The target is a type IV restriction endonuclease Mrr domain-containing protein from Planctomycetaceae, possibly a single domain of it. Its site is a patch of helices and loops beside two strands, mixing charged and nonpolar side chains. The binder is a helical minibinder of 93 residues.

Target sequence: MKEEPTQKHDSDSSEQRAAESEILAALEQKWGVQFGEDGPDIDQHVRLDGFADGETPTCVEIWAHQGRAKGGQIGKVMKDLCKLLLVEKLLGKACRKVFAVCDEAAIAFLQNSWQGRFAEEYGIELLVAEISDDARQRVCSAQQRQFR

Starting binder: HIFDRLSPEDREEVARLQRERHEAQRRGDRAAALRAAKREWRVELRADPAEFLHEVLDDEDDDPEFGAEQADGLAKLFDDEAEFRRALRAYRQ

Folding the sequences together gives this model.
Amino acid sequence: MKEEPTQKHDSDSSEQRAAESEILAALEQKWGVQFGEDGPDIDQHVRLDGFADGETPTCVEIWAHQGRAKGGQIGKVMKDLCKLLLVEKLLGKACRKVFAVCDEAAIAFLQNSWQGRFAEEYGIELLVAEISDDARQRVCSAQQRQFR
Amino acid sequence: HIFDRLSPEDREEVARLQRERHEAQRRGDRAAALRAAKREWRVELRADPAEFLHEVLDDEDDDPEFGAEQADGLAKLFDDEAEFRRALRAYRQ
């Protein structure tokens, strides 16, 4: 039962990871922090897209998505929001918690959903980061191949 | 998919608005990017209200309470809220 594995979507994953790297670099410049290769060393099953240690650690999860959110994608967002809270809890100190997207269309829908309300209530910043046109086009193409 | 329900003319308009949004983002103009996004959604809403609302409100678990709560939040994104609410009423029936 080798299922297709098409569930891996390797090229989609590659394009989204490239966009995530651009987002992290933009945030490093904006905030003057450096996201290390080593995430918070608190649990091998809990990893962040970006982590910068410090007096108030910065914890980042990224959704490199173009266009408005669709209903089915909201569950994925909640997993990332919960992970930010879990890391803060396990570190035992207040963290700057950020959920970053790369398209105004996505953030607008998120901010007007109950998941956005959840983020607000738990002190998770929702923000839009810049990416290159090349990265944006690659993400758009990958999403079209997924029919979403 | 709402894209499959768009006329060729509406597809061209949506593509133009998407380019406008991306250009605005490139120059850092978030307000212009949001305005272009709102126009894009209005084209989609007018072309096929039921399909548009299905895409933005559908939860894979089909939770009706989730859909209703989401719709009330989204109405604020539309300049013509009455138009959105009329479409929503028809969708709920």

Nothing here is measured in a laboratory: every structure is modelled, and every effect is judged by computation. Each variant is made from the best design so far and compared with it.

## Variant 1

Glu44Trp replaces the binder's salt bridge to target Arg68, and Glu69Gly removes a side chain that grazes target Trp114. The pair compromises predicted affinity and is dropped. Trp44 only brushes Arg68, and Gly69 makes no lasting contact. Lost charge pairing may be responsible, as may a flexible glycine within a helix.

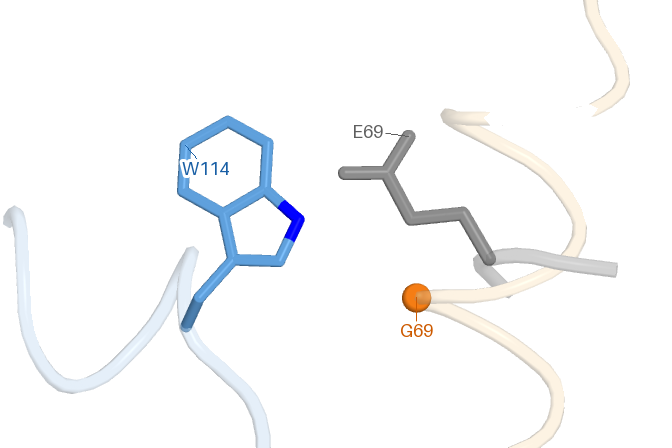
Glu69Gly near target Trp114, with the old side chain gray, the new one orange and target residues blue. In every panel, a dashed line is a polar contact in that particular model; only those that persist from model to model count as bonds in the text.

## Variant 2

Binder Arg26 and Glu44 form salt bridges with target Asp133 and Arg68. When Arg26Leu and Glu44Gln are introduced, the predicted complex is much weaker, and neither is kept. The binder can no longer be placed reliably. Glutamine preserves glutamate's size but not its charge, so electrostatics probably matters, at either position or both.

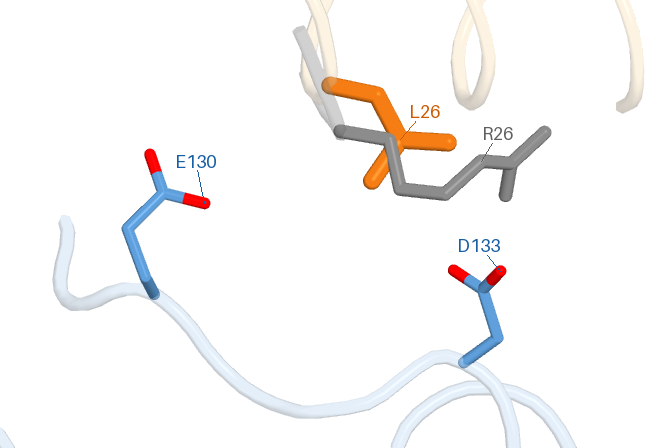
Arg26Leu with target Glu130 and Asp133.

## Variant 3

His22Tyr alters a binder ring resting against target Arg136, while Phe66Gln alters one against target Ile74. The predicted effect on binding is positive, making this the best design so far. Tyr22 still lies against Arg136, and Gln66 just reaches target Trp114. A larger aromatic ring may suit arginine's flat, charged end, but the two contributions cannot be separated.

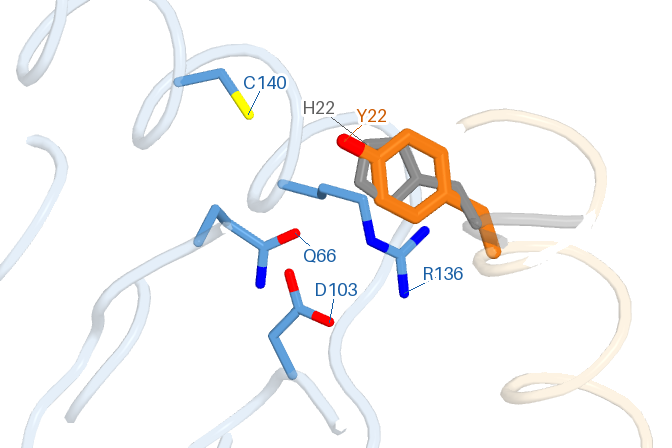
His22Tyr with target Gln66, Asp103, Arg136 and Cys140.

## Variant 4

Gln70His and Phe78Leu change binder residues that have no persistent contact with the target. With them, the modelled binder appears to bind about as tightly, and they are not adopted. His70 settles against target Lys70 and Ile74, while Leu78 remains unengaged. Contacts lost elsewhere, including binder Trp41 against target Phe109, may offset the gains.

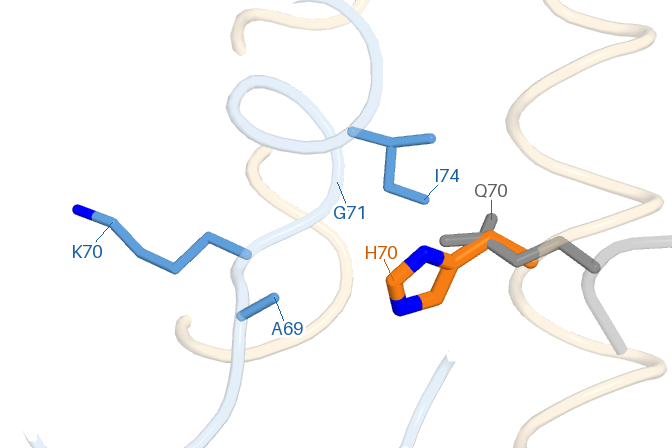
Gln70His with target Ala69, Lys70, Gly71 and Ile74.

## Variant 5

Binder Leu34 lightly touches target Glu104 and Ala108, and Glu44 pairs with target Arg68. With Leu34Pro and Glu44Arg applied, predicted binding is sharply reduced, so both are discarded. No dependable complex emerges. Proline can disrupt the second helix, and an arginine facing Arg68 would turn attraction into repulsion.

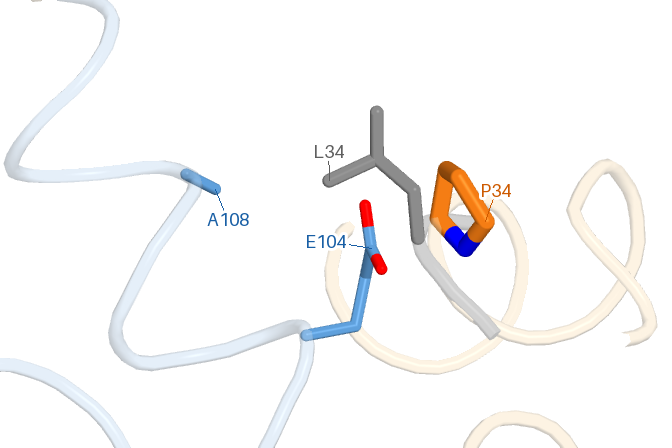
Leu34Pro with target Glu104 and Ala108.

## Variant 6

Arg26Ala removes the binder's salt bridge to target Asp133, and Leu34Ile reshapes its light contact with target Glu104 and Ala108. Together they impair predicted binding and are set aside. Ala26 scarcely reaches target Glu130, while Ile34 rests on Glu104. As in variant 2, losing the charge at position 26 is a plausible cost, though it is not isolated.

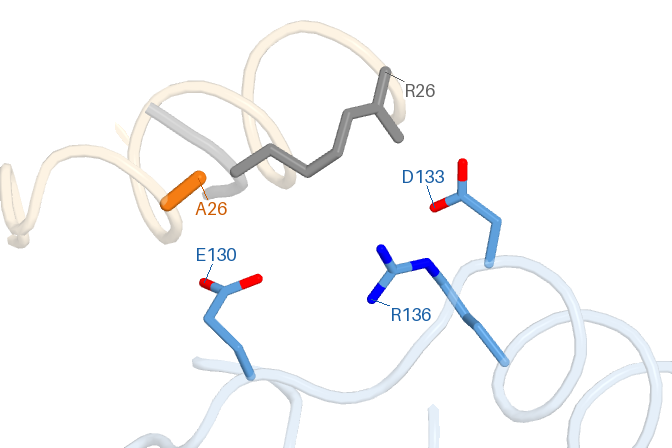
Arg26Ala with target Glu130, Asp133 and Arg136.

## Variant 7

Gln18Arg and Gln70His change binder residues without stable target contacts, and Phe52Tyr adds a hydroxyl to a ring lying against target Arg68. The trio boosts predicted affinity and becomes the best design so far. Arg18 stays unengaged, Tyr52 keeps the Arg68 contact, and His70 meets target Ile74. Binder Arg30 gains a hydrogen bond to the backbone of target Leu126, and binder Glu69 one to target Trp114. His70 brought no net gain in variant 4, so its companions may matter.

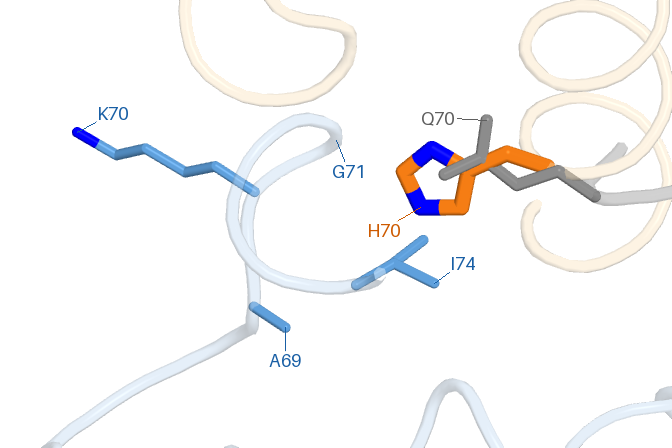
Gln70His with target Ala69, Lys70, Gly71 and Ile74.

## Variant 8

Binder Arg30 packs and pairs with target Glu104 while hydrogen bonding to the Leu126 backbone; Tyr52 lies against target Arg68. When Arg30Ile and Tyr52Phe are introduced, the predicted complex is far weaker, and both are rejected. Ile30 and Phe52 still touch Glu104 and Arg68, respectively. Isoleucine supplies neither the salt bridge nor the hydrogen bond, which probably explains much of the loss.

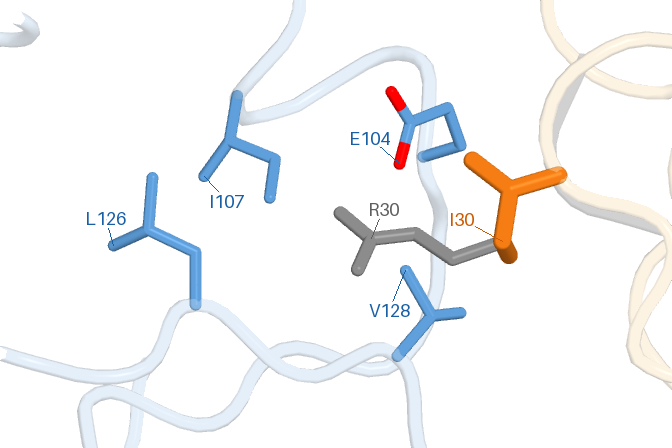
Arg30Ile with target Glu104, Ile107, Leu126 and Val128.

## Variant 9

Arg21Lys changes a binder residue that pairs with target Asp103 and touches Ala105, and Tyr22Glu replaces the ring against target Arg136. The predicted effect on binding is strongly negative, so neither is retained. The binder's position becomes uncertain. Lysine keeps the charge but lacks arginine's forked hydrogen-bonding group, and glutamate gives up the aromatic face; either could matter.

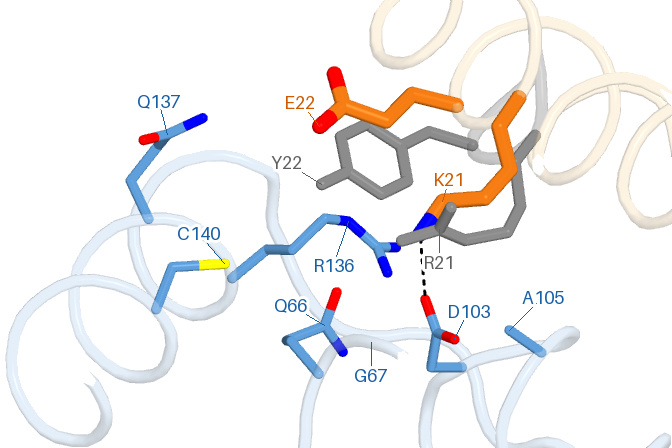
Arg21Lys and Tyr22Glu near target Asp103, Ala105 and Arg136.

## Variant 10

Binder Tyr22 touches target Arg136, Gln25 touches Asp103 and Val128 and bonds to the Glu104 backbone, and Leu77 touches Ala108. With Tyr22Leu, Gln25Tyr and Leu77Gly, the modelled binder appears to bind much less tightly, and the set is dropped. Leu22 keeps its contact, and Tyr25 keeps the backbone bond while adding one to Asp103. Gly77 only skims target Asn112. Lost packing and helix stability at position 77 may outweigh the new bond.

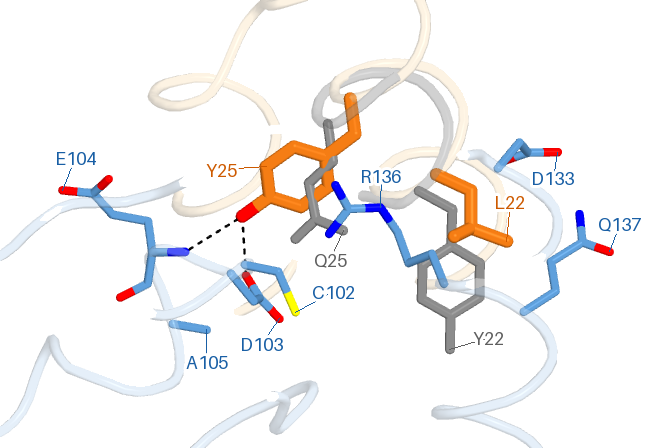
Gln25Tyr and Tyr22Leu near target Asp103, Glu104 and Arg136.

## Variant 11

Binder Arg21 and Arg30 pair with target Asp103 and Glu104, and Ala37 grazes target Ala105. With Arg21Lys, Arg30Gly and Ala37Pro applied, predicted binding is greatly reduced, and none is carried forward. There is no trustworthy arrangement to inspect. Glycine erases the Arg30 side chain, and both glycine and proline could destabilize the second helix.

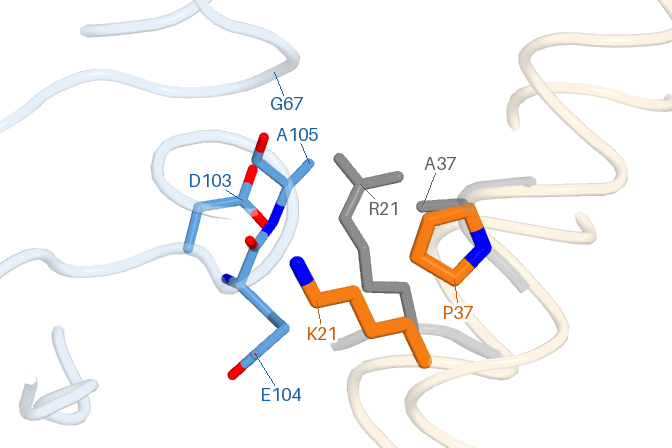
Arg21Lys and Ala37Pro near target Asp103, Glu104 and Ala105.

## Variant 12

Ala37Val enlarges the binder residue that grazes target Ala105, while Leu45Phe changes one with no regular target contact. They improve predicted binding, giving a new best design so far. Val37 fits against target Glu104 and Ala105, and nearby binder Leu34 now packs against Glu104 and Ala108. Valine plausibly fills a small gap, although Phe45, still making no steady contact, could help indirectly.

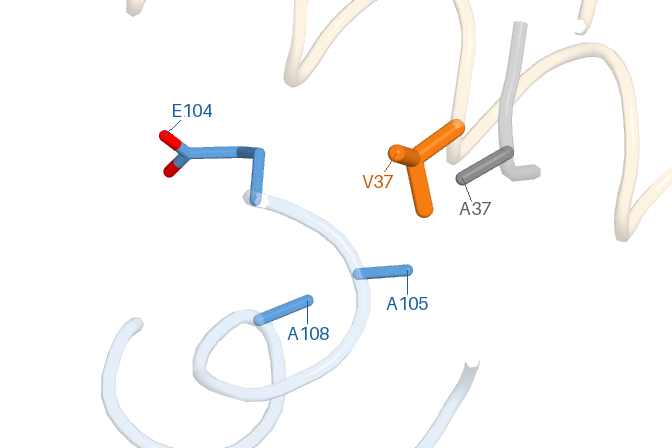
Ala37Val with target Glu104, Ala105 and Ala108.

## Variant 13

Arg21Asp reverses the binder charge paired with target Asp103, and Ala33Lys lengthens a residue resting on target Glu104. The pair severely compromises predicted affinity and is discarded. No convincing complex is found. Asp21 would repel Asp103, and Lys33, despite a charge complementary to Glu104, may lack room.

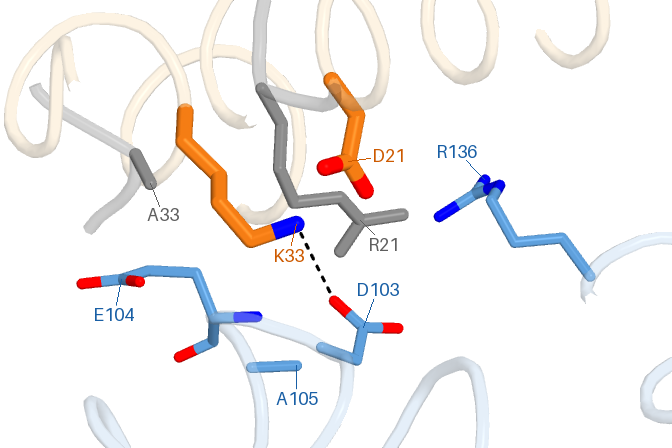
Ala33Lys and Arg21Asp near target Asp103 and Glu104.

## Variant 14

Binder Ala33 touches target Glu104, Leu34 touches Glu104, Ala108 and Gln111, and Glu55 pairs with Arg68. When Ala33Trp, Leu34Asn and Glu55Trp are introduced, the predicted complex is much weaker, so all are dropped. The modelled docking is unreliable. Crowding at position 33, lost nonpolar packing at 34 and lost charge at 55 are all candidate causes.

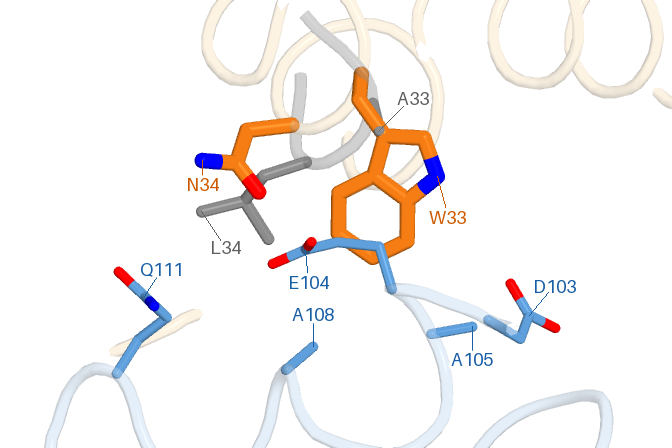
Leu34Asn and Ala33Trp near target Glu104, Ala108 and Gln111.

## Variant 15

Arg21Trp, Arg30Phe and Glu44Gly replace the binder's partners for target Asp103, Glu104 and Arg68, respectively. Their predicted effect on binding is strongly negative, and none is kept. The binder finds no well-defined position. Aromatic bulk apparently cannot make up for the lost salt bridges, though blame cannot be divided.

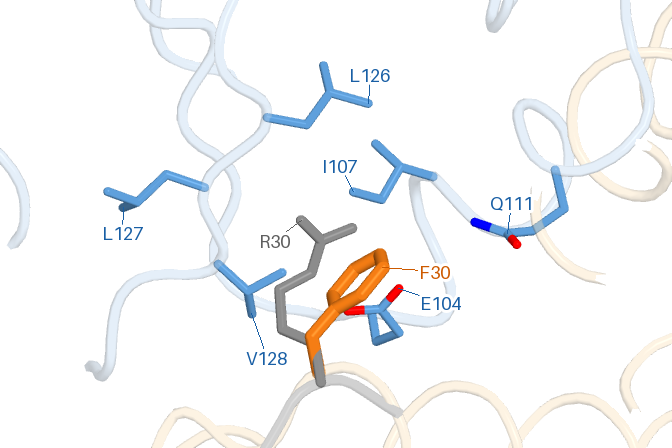
Arg30Phe near target Glu104, Leu126 and Val128.

## Variant 16

Binder Tyr52 now only brushes target Arg68, and His70 rests against target Ile74. With Tyr52Phe and His70Val, the modelled binder appears to bind less tightly, and both are rejected. Phe52 packs against Arg68, and Val70 against target Gly71 and Ile74. However, binder Asp59 and Gln66 lose their hydrogen bonds to the Gly71 backbone, which may cost more than the packing gains.

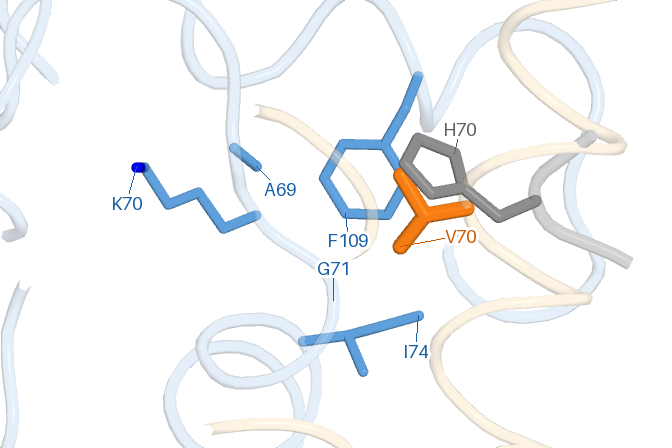
His70Val near target Lys70, Gly71 and Ile74.

## Variant 17

Binder Arg21 pairs with target Asp103, and Ala33 sits against target Glu104. With Arg21Ser and Ala33Tyr applied, predicted binding is sharply reduced, and neither is adopted. The contacts cannot be read with confidence. Serine is short and uncharged, while tyrosine may crowd Glu104.

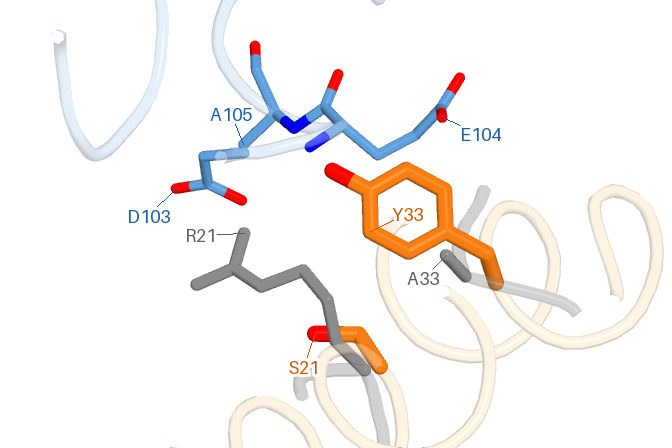
Ala33Tyr and Arg21Ser near target Asp103, Glu104 and Ala105.

## What the target wants

The best design overall is variant 12, carrying Gln18Arg, His22Tyr, Ala37Val, Leu45Phe, Phe52Tyr, Phe66Gln and Gln70His. It is predicted to bind far better than the start, with a confidently modelled interface.

Final binder: HIFDRLSPEDREEVARLRRERYEAQRRGDRAAALRAVKREWRVEFRADPAEYLHEVLDDEDDDPEQGAEHADGLAKLFDDEAEFRRALRAYRQ

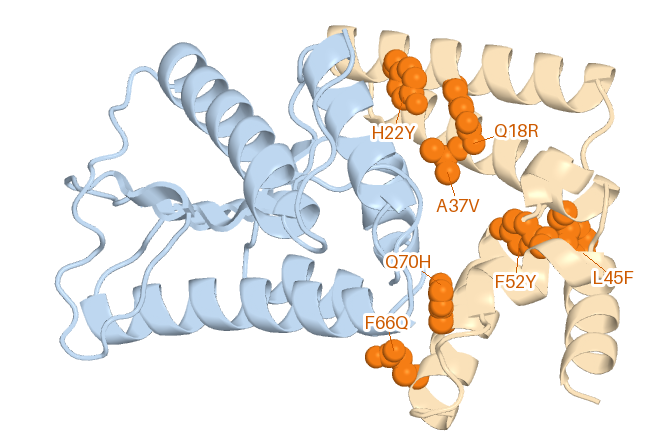
The whole final complex, with the target pale blue, the binder pale orange and side chains that differ from the start as orange spheres.

The predictions favor complementary charges: binder Arg21 and Arg30 facing target Asp103 and Glu104, and binder Glu44 and Glu55 facing target Arg68. They also favor keeping binder Arg26 near target Glu130, and polar groups that bond to the target backbone, with binder Gln25 reaching Glu104, Arg30 reaching Leu126, and Asp59 and Gln66 reaching Gly71.

For packing, they favor a small Ala33 and the nonpolar Leu34 and Val37 along the target helix that starts at Glu104. Rings cover other exposed side chains: binder Tyr22 on target Arg136, Trp41 on Arg68 and Ala108, and His70 on Ile74.

The predictions disfavor removing or reversing the paired charges, enlarging position 33, and putting proline or glycine into the interface helices. Since every variant combines substitutions, these preferences for individual positions remain inferences.